The starting design is a 75-residue minibinder that lies along the exposed strand edges of its target, a FecR family protein from Acetobacter. Every structure and binding outcome described here comes from computation, not from measurement.

Target sequence: LQGEALFDVRHDESRPFRVFADDFIATDIGTVFDVRTDVTTTAVAVRQGVVHVASLRVPAVDRDLHAGEWVRIENGQPVAGTSAIEAIGAWRDGTLITDDEAVSDVIAALRPWTTAKIVVTGQKLADKRVTGNYDLRQPEASLRLLIATYGGKVRFLTPWLGLVTDH

Starting binder sequence: NLKLLFPRRAFIELNEDGEIKIYVNGKEVIIPPDEKERKIKLKGGKVKIKIKKLPDGSKELKIKFLDEDEEDEDN

The binder's first strand and the loops flanking it make backbone hydrogen bonds with target Glu4, Leu6, Asp8 and Arg10. Along this stretch, binder Arg9 forms a salt bridge with target Glu4 and leans on target Trp91 and Trp113, while binder Phe11 lies against target Leu6, Asp8 and Arg92. The binder's sixth strand pairs with target Arg18 and Phe20, and binder Phe65 rests on target Leu1 and Gly3. All substitutions are in the binder, and each mutant is made from and compared with the baseline, the best design up to that point.

Leucine 14 to asparagine with leucine 61 to glutamate leaves predicted binding about the same. Binder Asn14 loses the leucine's contact with target Phe17 and its backbone bond to target Asp8, while binder Glu61 finds a salt bridge with target Arg15. The pose shifts, and new polar contacts may offset the lost ones. The baseline stays.

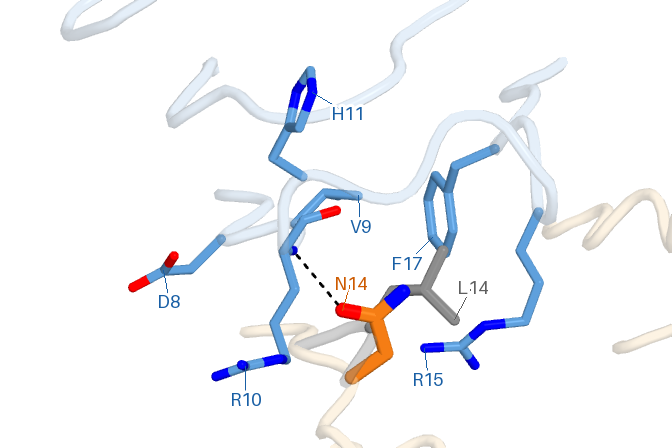
Leucine 14 to asparagine near target Val9, Arg10 and Phe17, with the old side chain gray, the new one orange and target residues blue. Dashes in these pictures mark polar contacts in a single prediction; the text counts only contacts that most of the models share.

A mutant combining phenylalanine 6 to tyrosine, phenylalanine 11 to methionine, isoleucine 12 to leucine and glutamate 70 to arginine is disfavored by the calculation. No reliable pose emerges. Binder positions 11 and 12 lie in the middle of the first paired strand, where Ile12 meets target Phe7, so they are plausible causes, though neither is isolated.

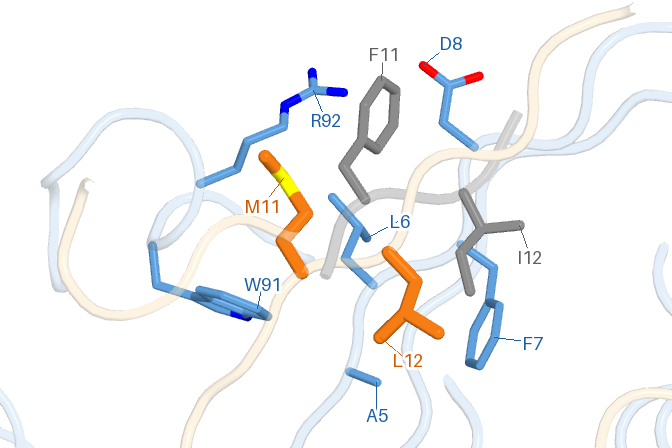
Phenylalanine 11 to methionine and isoleucine 12 to leucine, beside target Leu6, Phe7, Asp8 and Arg92.

Leucine 4 to isoleucine, phenylalanine 6 to tryptophan, glutamate 16 to methionine and lysine 62 to arginine together make no clear difference to the prediction. Binder Trp6 reaches target Thr115, and binder Met16 trades target Arg10 for Asp12. Binder Arg62 lies on target Phe20 as the lysine did. Elsewhere, binder Glu60 gains a salt bridge with target Arg18 and binder Ile63 meets target Phe7 and Ala21, but the baseline is not displaced.

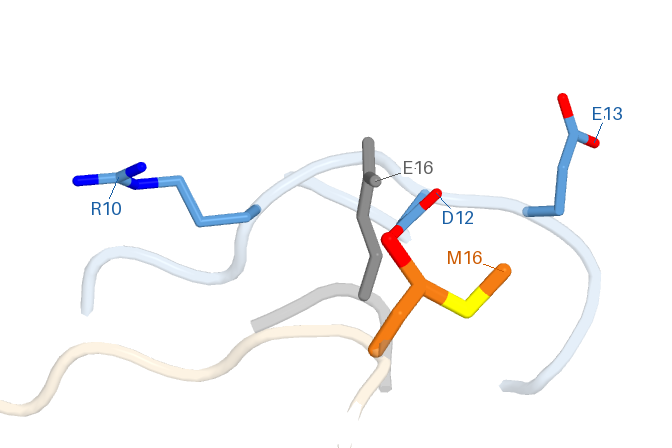
Glutamate 16 to methionine, near target Arg10 and Asp12.

Lysine 3 to isoleucine with leucine 4 to glutamate is predicted to be tolerated, with no advantage. The old side chains only graze target Thr115 and Trp113, and the new ones make no lasting contact, so this end of the binder appears to contribute little.

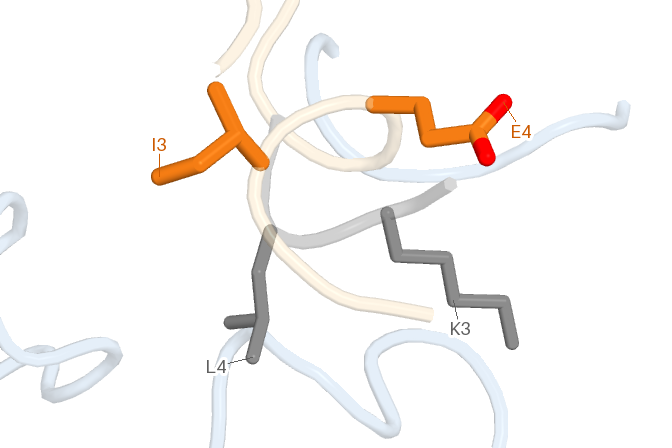
Lysine 3 to isoleucine and leucine 4 to glutamate, with the old binder laid onto the new pose and no target residue near enough to draw.

With leucine 4 to aspartate and glutamate 60 to aspartate, the design is predicted to bind better, and it becomes the baseline. Binder Asp4 stays clear of the target. Binder Asp60 keeps the contact with target Phe20 and adds a salt bridge with target Arg18, while binder Ile63 settles against target Phe7 and Ala21. An acid suits the neighboring arginine, but similar contacts have already appeared without benefit, so they explain the gain only in part.

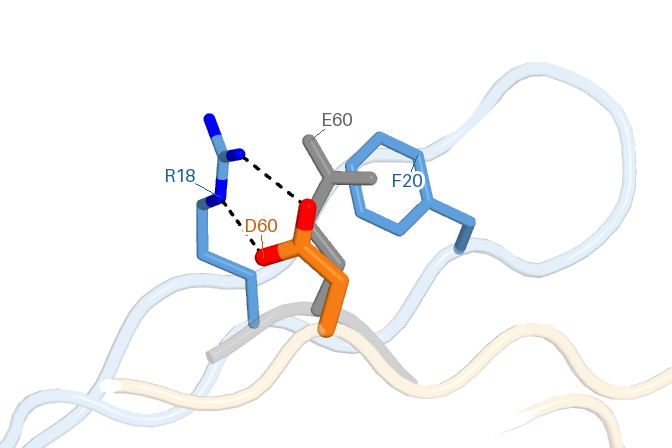
Glutamate 60 to aspartate, beside target Arg18 and Phe20.

The combination of leucine 54 to tyrosine, aspartate 60 to tyrosine, lysine 62 to valine and phenylalanine 65 to isoleucine is computed to be highly unfavorable. The binder cannot be placed with confidence. Its sixth strand gives up the acid facing target Arg18, the long chain over target Phe20 and the ring over target Gly3 all at once, and any of these losses could matter.

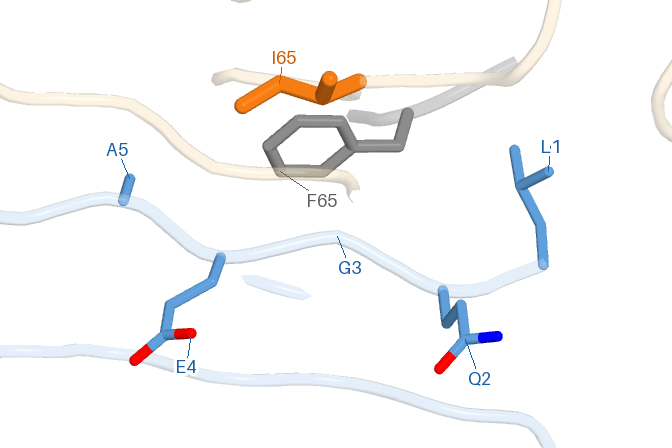
Phenylalanine 65 to isoleucine near target Leu1, Gly3 and Glu4, with the mutant laid onto the baseline pose.

Alanine 10 to arginine plus phenylalanine 11 to asparagine gives what is expected to be a much weaker binder. Binder Arg10 loses the alanine's backbone bonds to target Glu4 and Leu6, and binder Asn11 merely brushes target Arg92. The pose moves, and binder Arg9 loses its salt bridge too. A bulky residue at 10 or the missing ring at 11 may prevent the strands from pairing.

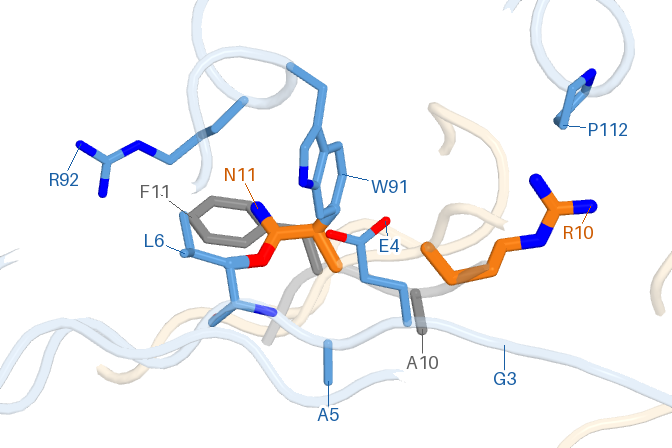
Alanine 10 to arginine and phenylalanine 11 to asparagine near target Glu4, Leu6 and Arg92, with the old binder laid onto the new pose.

The calculation favors leucine 5 to tyrosine with lysine 59 to tyrosine, and both are carried forward. Binder position 5 has no stable contact before or after. Binder Tyr59 keeps the lysine's contacts with target Phe17 and Arg18, and adds packing against target Arg15 and a backbone bond to target Pro16. Removing a positive charge near target arginines and extending the strand pairing are both plausible benefits.

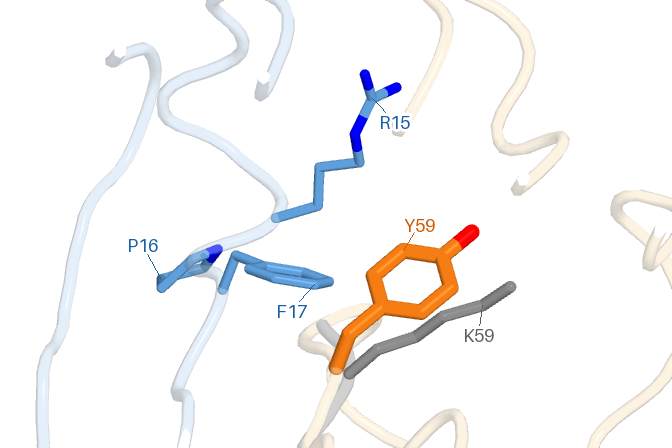
Lysine 59 to tyrosine, beside target Arg15, Pro16 and Phe17.

Glutamate 16 to aspartate, glycine 18 to lysine, lysine 62 to isoleucine and phenylalanine 65 to valine are together predicted to be very damaging. The model yields no dependable arrangement. Binder Lys18 puts a positive charge where the glycine skimmed target Arg15, and the side chains covering target Phe20 and Gly3 are again replaced by shorter, branched ones. Their effects cannot be separated.

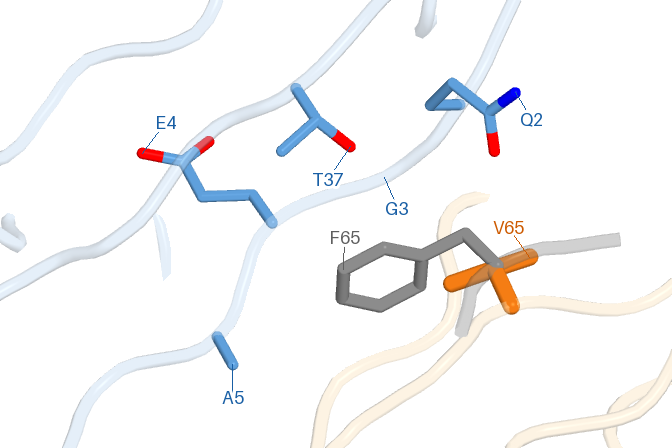
Phenylalanine 65 to valine near target Gly3 and Glu4, with the mutant laid onto the baseline pose.

A mutant carrying phenylalanine 6 to tyrosine, glycine 57 to glutamate, lysine 62 to methionine and phenylalanine 65 to leucine is predicted to bind far worse. Binder Tyr6 moves from target Trp113 to Trp91 and Arg92, and binder Glu57 meets target Arg15 as binder Tyr59 loses it. Binder Met62 hardly reaches target Phe20, and binder Leu65 keeps target Gly3 but not Glu4. Thinner packing along the sixth strand may outweigh the new contacts.

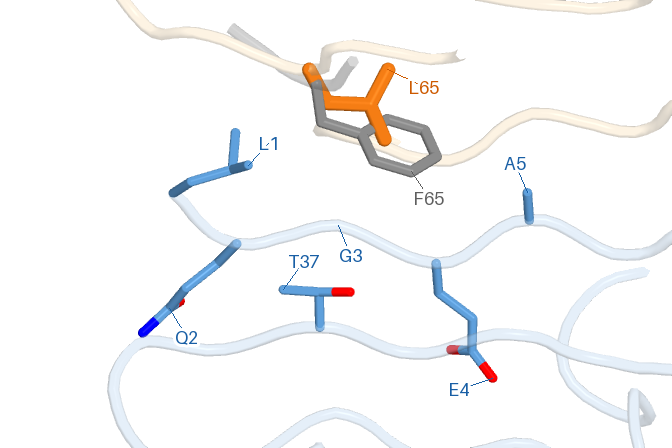
Phenylalanine 65 to leucine, near target Gly3 and Glu4.

Arginine 9 to lysine with aspartate 60 to glutamate is computed to be roughly neutral, so the baseline stands. Binder Lys9 still bridges to target Glu4 and lies on target Trp91 and Trp113, while binder Glu60 still pairs with target Arg18. At these positions the charge seems to matter more than the exact side chain.

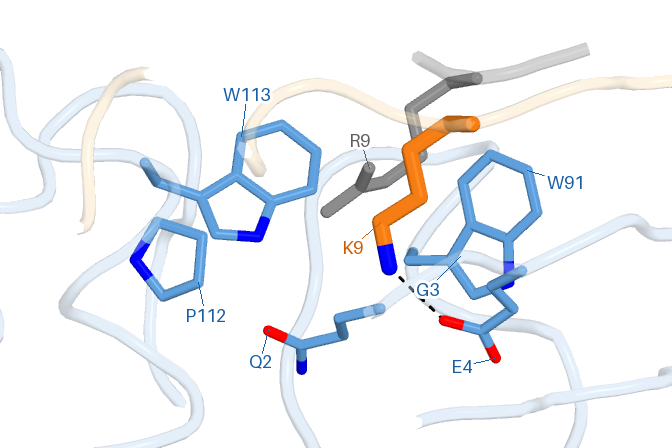
Arginine 9 to lysine, among target Glu4, Trp91 and Trp113.

Tyrosine 5 to histidine, leucine 54 to isoleucine, glycine 57 to asparagine and lysine 62 to asparagine produce what is expected to be a weaker binder. Binder Asn62 makes only glancing contact with target Phe20, and binder Ile54 loses a faint contact with target Arg18. As with the glutamate at 57, binder Asn57 meets target Arg15 while binder Tyr59 lets go of it. A new salt bridge from binder Asp4 to target Arg137 apparently does not compensate.

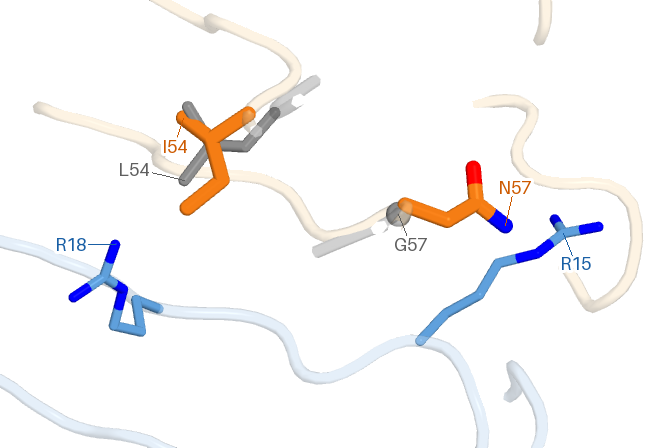
Glycine 57 to asparagine and leucine 54 to isoleucine, near target Arg15 and Arg18.

Asparagine 1 to arginine with phenylalanine 11 to aspartate is strongly disfavored by the calculation. Binder position 1 has almost no contact to lose. Binder Asp11 forms a salt bridge with target Arg92 but gives up target Leu6 and Asp8. The likely lesson is that an ion pair cannot replace the ring's broad packing here, especially when it brings an acid near target Asp8.

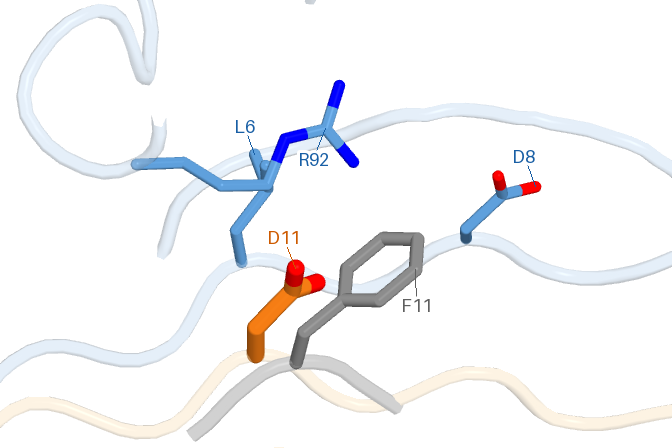
Phenylalanine 11 to aspartate, among target Leu6, Asp8 and Arg92.

For aspartate 60 to phenylalanine with isoleucine 63 to phenylalanine, predicted binding is much worse. Binder Phe60 still touches target Phe20 but cannot form the salt bridge with target Arg18. Binder Phe63 keeps its backbone bond to target Phe20 and exchanges target Ala21 for Ala5 and Phe7. The lost charge, crowding by the larger ring at 63, or both could be responsible.

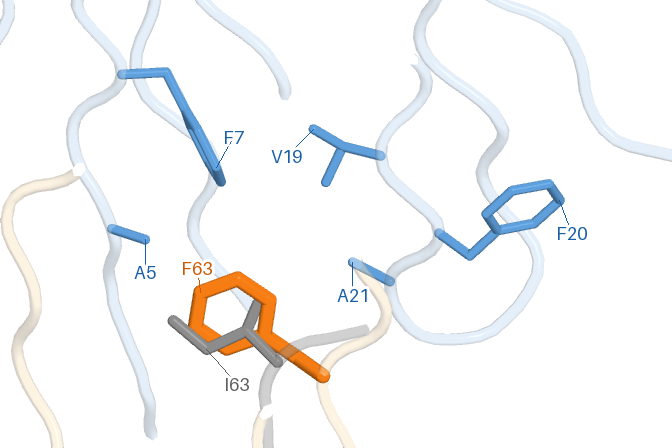
Isoleucine 63 to phenylalanine, near target Ala5, Phe7, Phe20 and Ala21.

Arginine 8 to histidine, alanine 10 to glutamate, glutamate 13 to valine and serine 58 to isoleucine are jointly computed to be very unfavorable. No trustworthy pose is found. Binder Val13 removes a negative charge near target Asp8, which might be expected to help, but binder position 10 again receives a long, charged side chain in the paired strand. That is a reasonable suspect, although unproven.

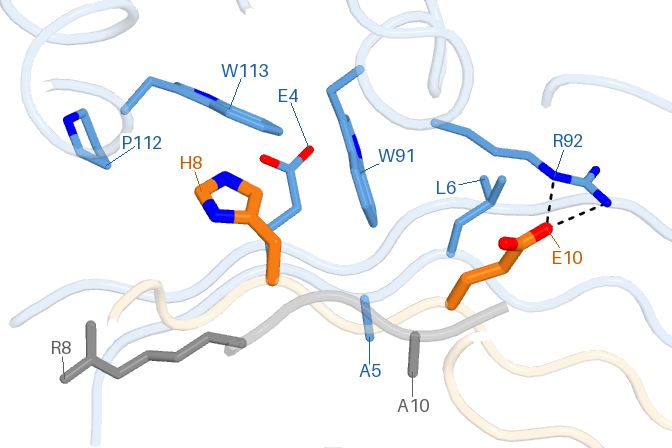
Arginine 8 to histidine and alanine 10 to glutamate, near target Glu4, Leu6 and Trp91.

Tyrosine 5 to phenylalanine, phenylalanine 11 to arginine, leucine 14 to proline and glutamate 68 to alanine make a mutant predicted to bind far worse. Its placement is uncertain. Proline has no backbone amide hydrogen to donate, which probably disrupts pairing with target Asp8 and Arg10, and binder Arg11 replaces the ring with a positive charge where it faced target Arg92.

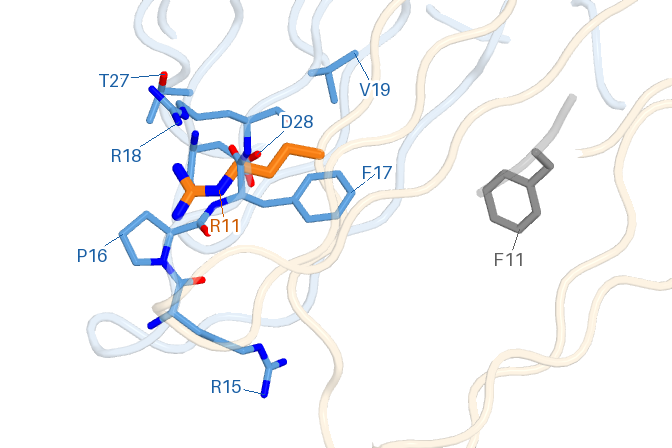
Phenylalanine 11 to arginine, with the mutant laid onto the baseline pose and target Arg15, Phe17 and Arg18 among the residues drawn.

Phenylalanine 11 to tyrosine, leucine 14 to valine, lysine 53 to leucine and tyrosine 59 to methionine are together predicted to be advantageous, and this mutant becomes the baseline. Binder Tyr11 preserves the ring's packing and adds a hydrogen bond to target Asp8. Binder Val14, a good strand former, keeps its backbone bonds and its contacts with target Val9 and Phe17. Binder Met59 retains the strand pairing and target Phe17 without touching target Arg15, so that contact seems dispensable. Binder Leu53 makes no lasting contact. The new hydrogen bond is an attractive explanation, but no mutant tests it alone.

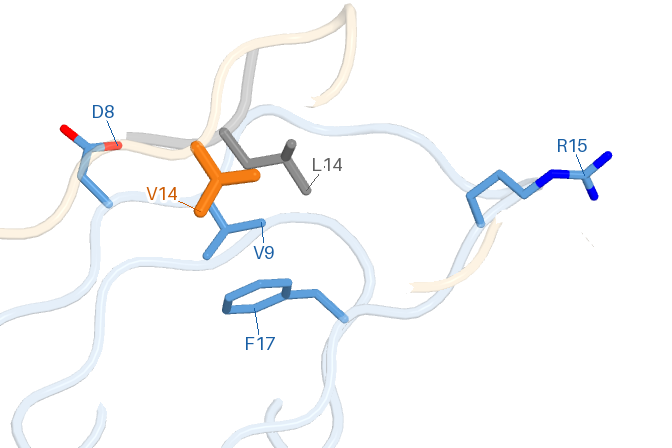
Leucine 14 to valine, beside target Val9, Arg15 and Phe17.

Leucine 61 to histidine with leucine 66 to methionine is predicted to be severely damaging. Binder position 66 stays off the target. Binder His61 loses target Phe7 and the backbone bond to target Phe20, and farther away binder Phe6 comes off target Trp91, Arg92 and Trp113. Since glutamate at 61 was tolerated in an earlier, shifted pose, the histidine's shape may be more of a problem than its polarity.

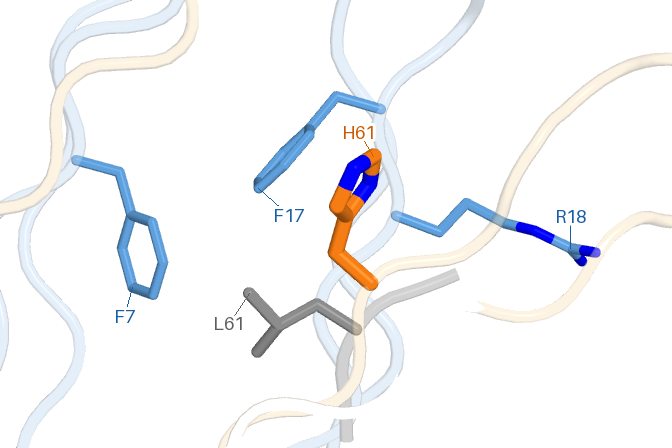
Leucine 61 to histidine, near target Phe7, Phe17 and Arg18.

The best design overall is therefore the baseline carrying Asp4, Tyr5, Tyr11, Val14, Leu53, Met59 and Asp60. It is predicted to bind far better than the starting design, and its interface is modelled with confidence.

Final binder sequence: NLKDYFPRRAYIEVNEDGEIKIYVNGKEVIIPPDEKERKIKLKGGKVKIKIKLLPDGSMDLKIKFLDEDEEDEDN

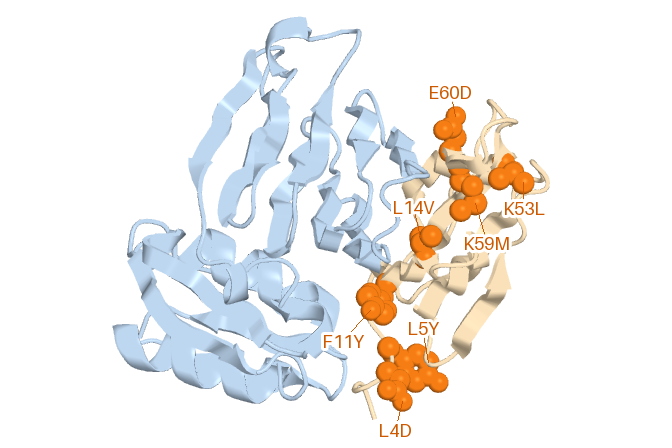
The final complex, with the target pale blue, the binder pale orange and side chains that differ from the start shown as orange spheres.

For this target, the predictions favor a binder that pairs backbones along two edges, target Glu4 to Arg10 and target Pro16 to Phe20. Along the first, they favor a basic residue at binder 9 by target Glu4, a small one at 10, an aromatic ring at 11 over target Leu6, Asp8 and Arg92, and hydrophobic strand formers at 12 and 14 against target Phe7, Val9 and Phe17. Along the second, they favor an uncharged packing residue at binder 59, an acid at 60 facing target Arg18, leucine and isoleucine at 61 and 63, lysine or arginine at 62 over target Phe20, and phenylalanine at 65 over target Gly3.

The calculation disfavors mutants with long, charged side chains at binder 10, no aromatic ring at 11 or 65, proline at 14, rings at 60, 61 or 63, or uncharged residues at 62. Because these substitutions always come with others, each preference is an inference. Taken together, they suggest preserving the paired backbones and the packing over them, and adding polar contacts only where both survive.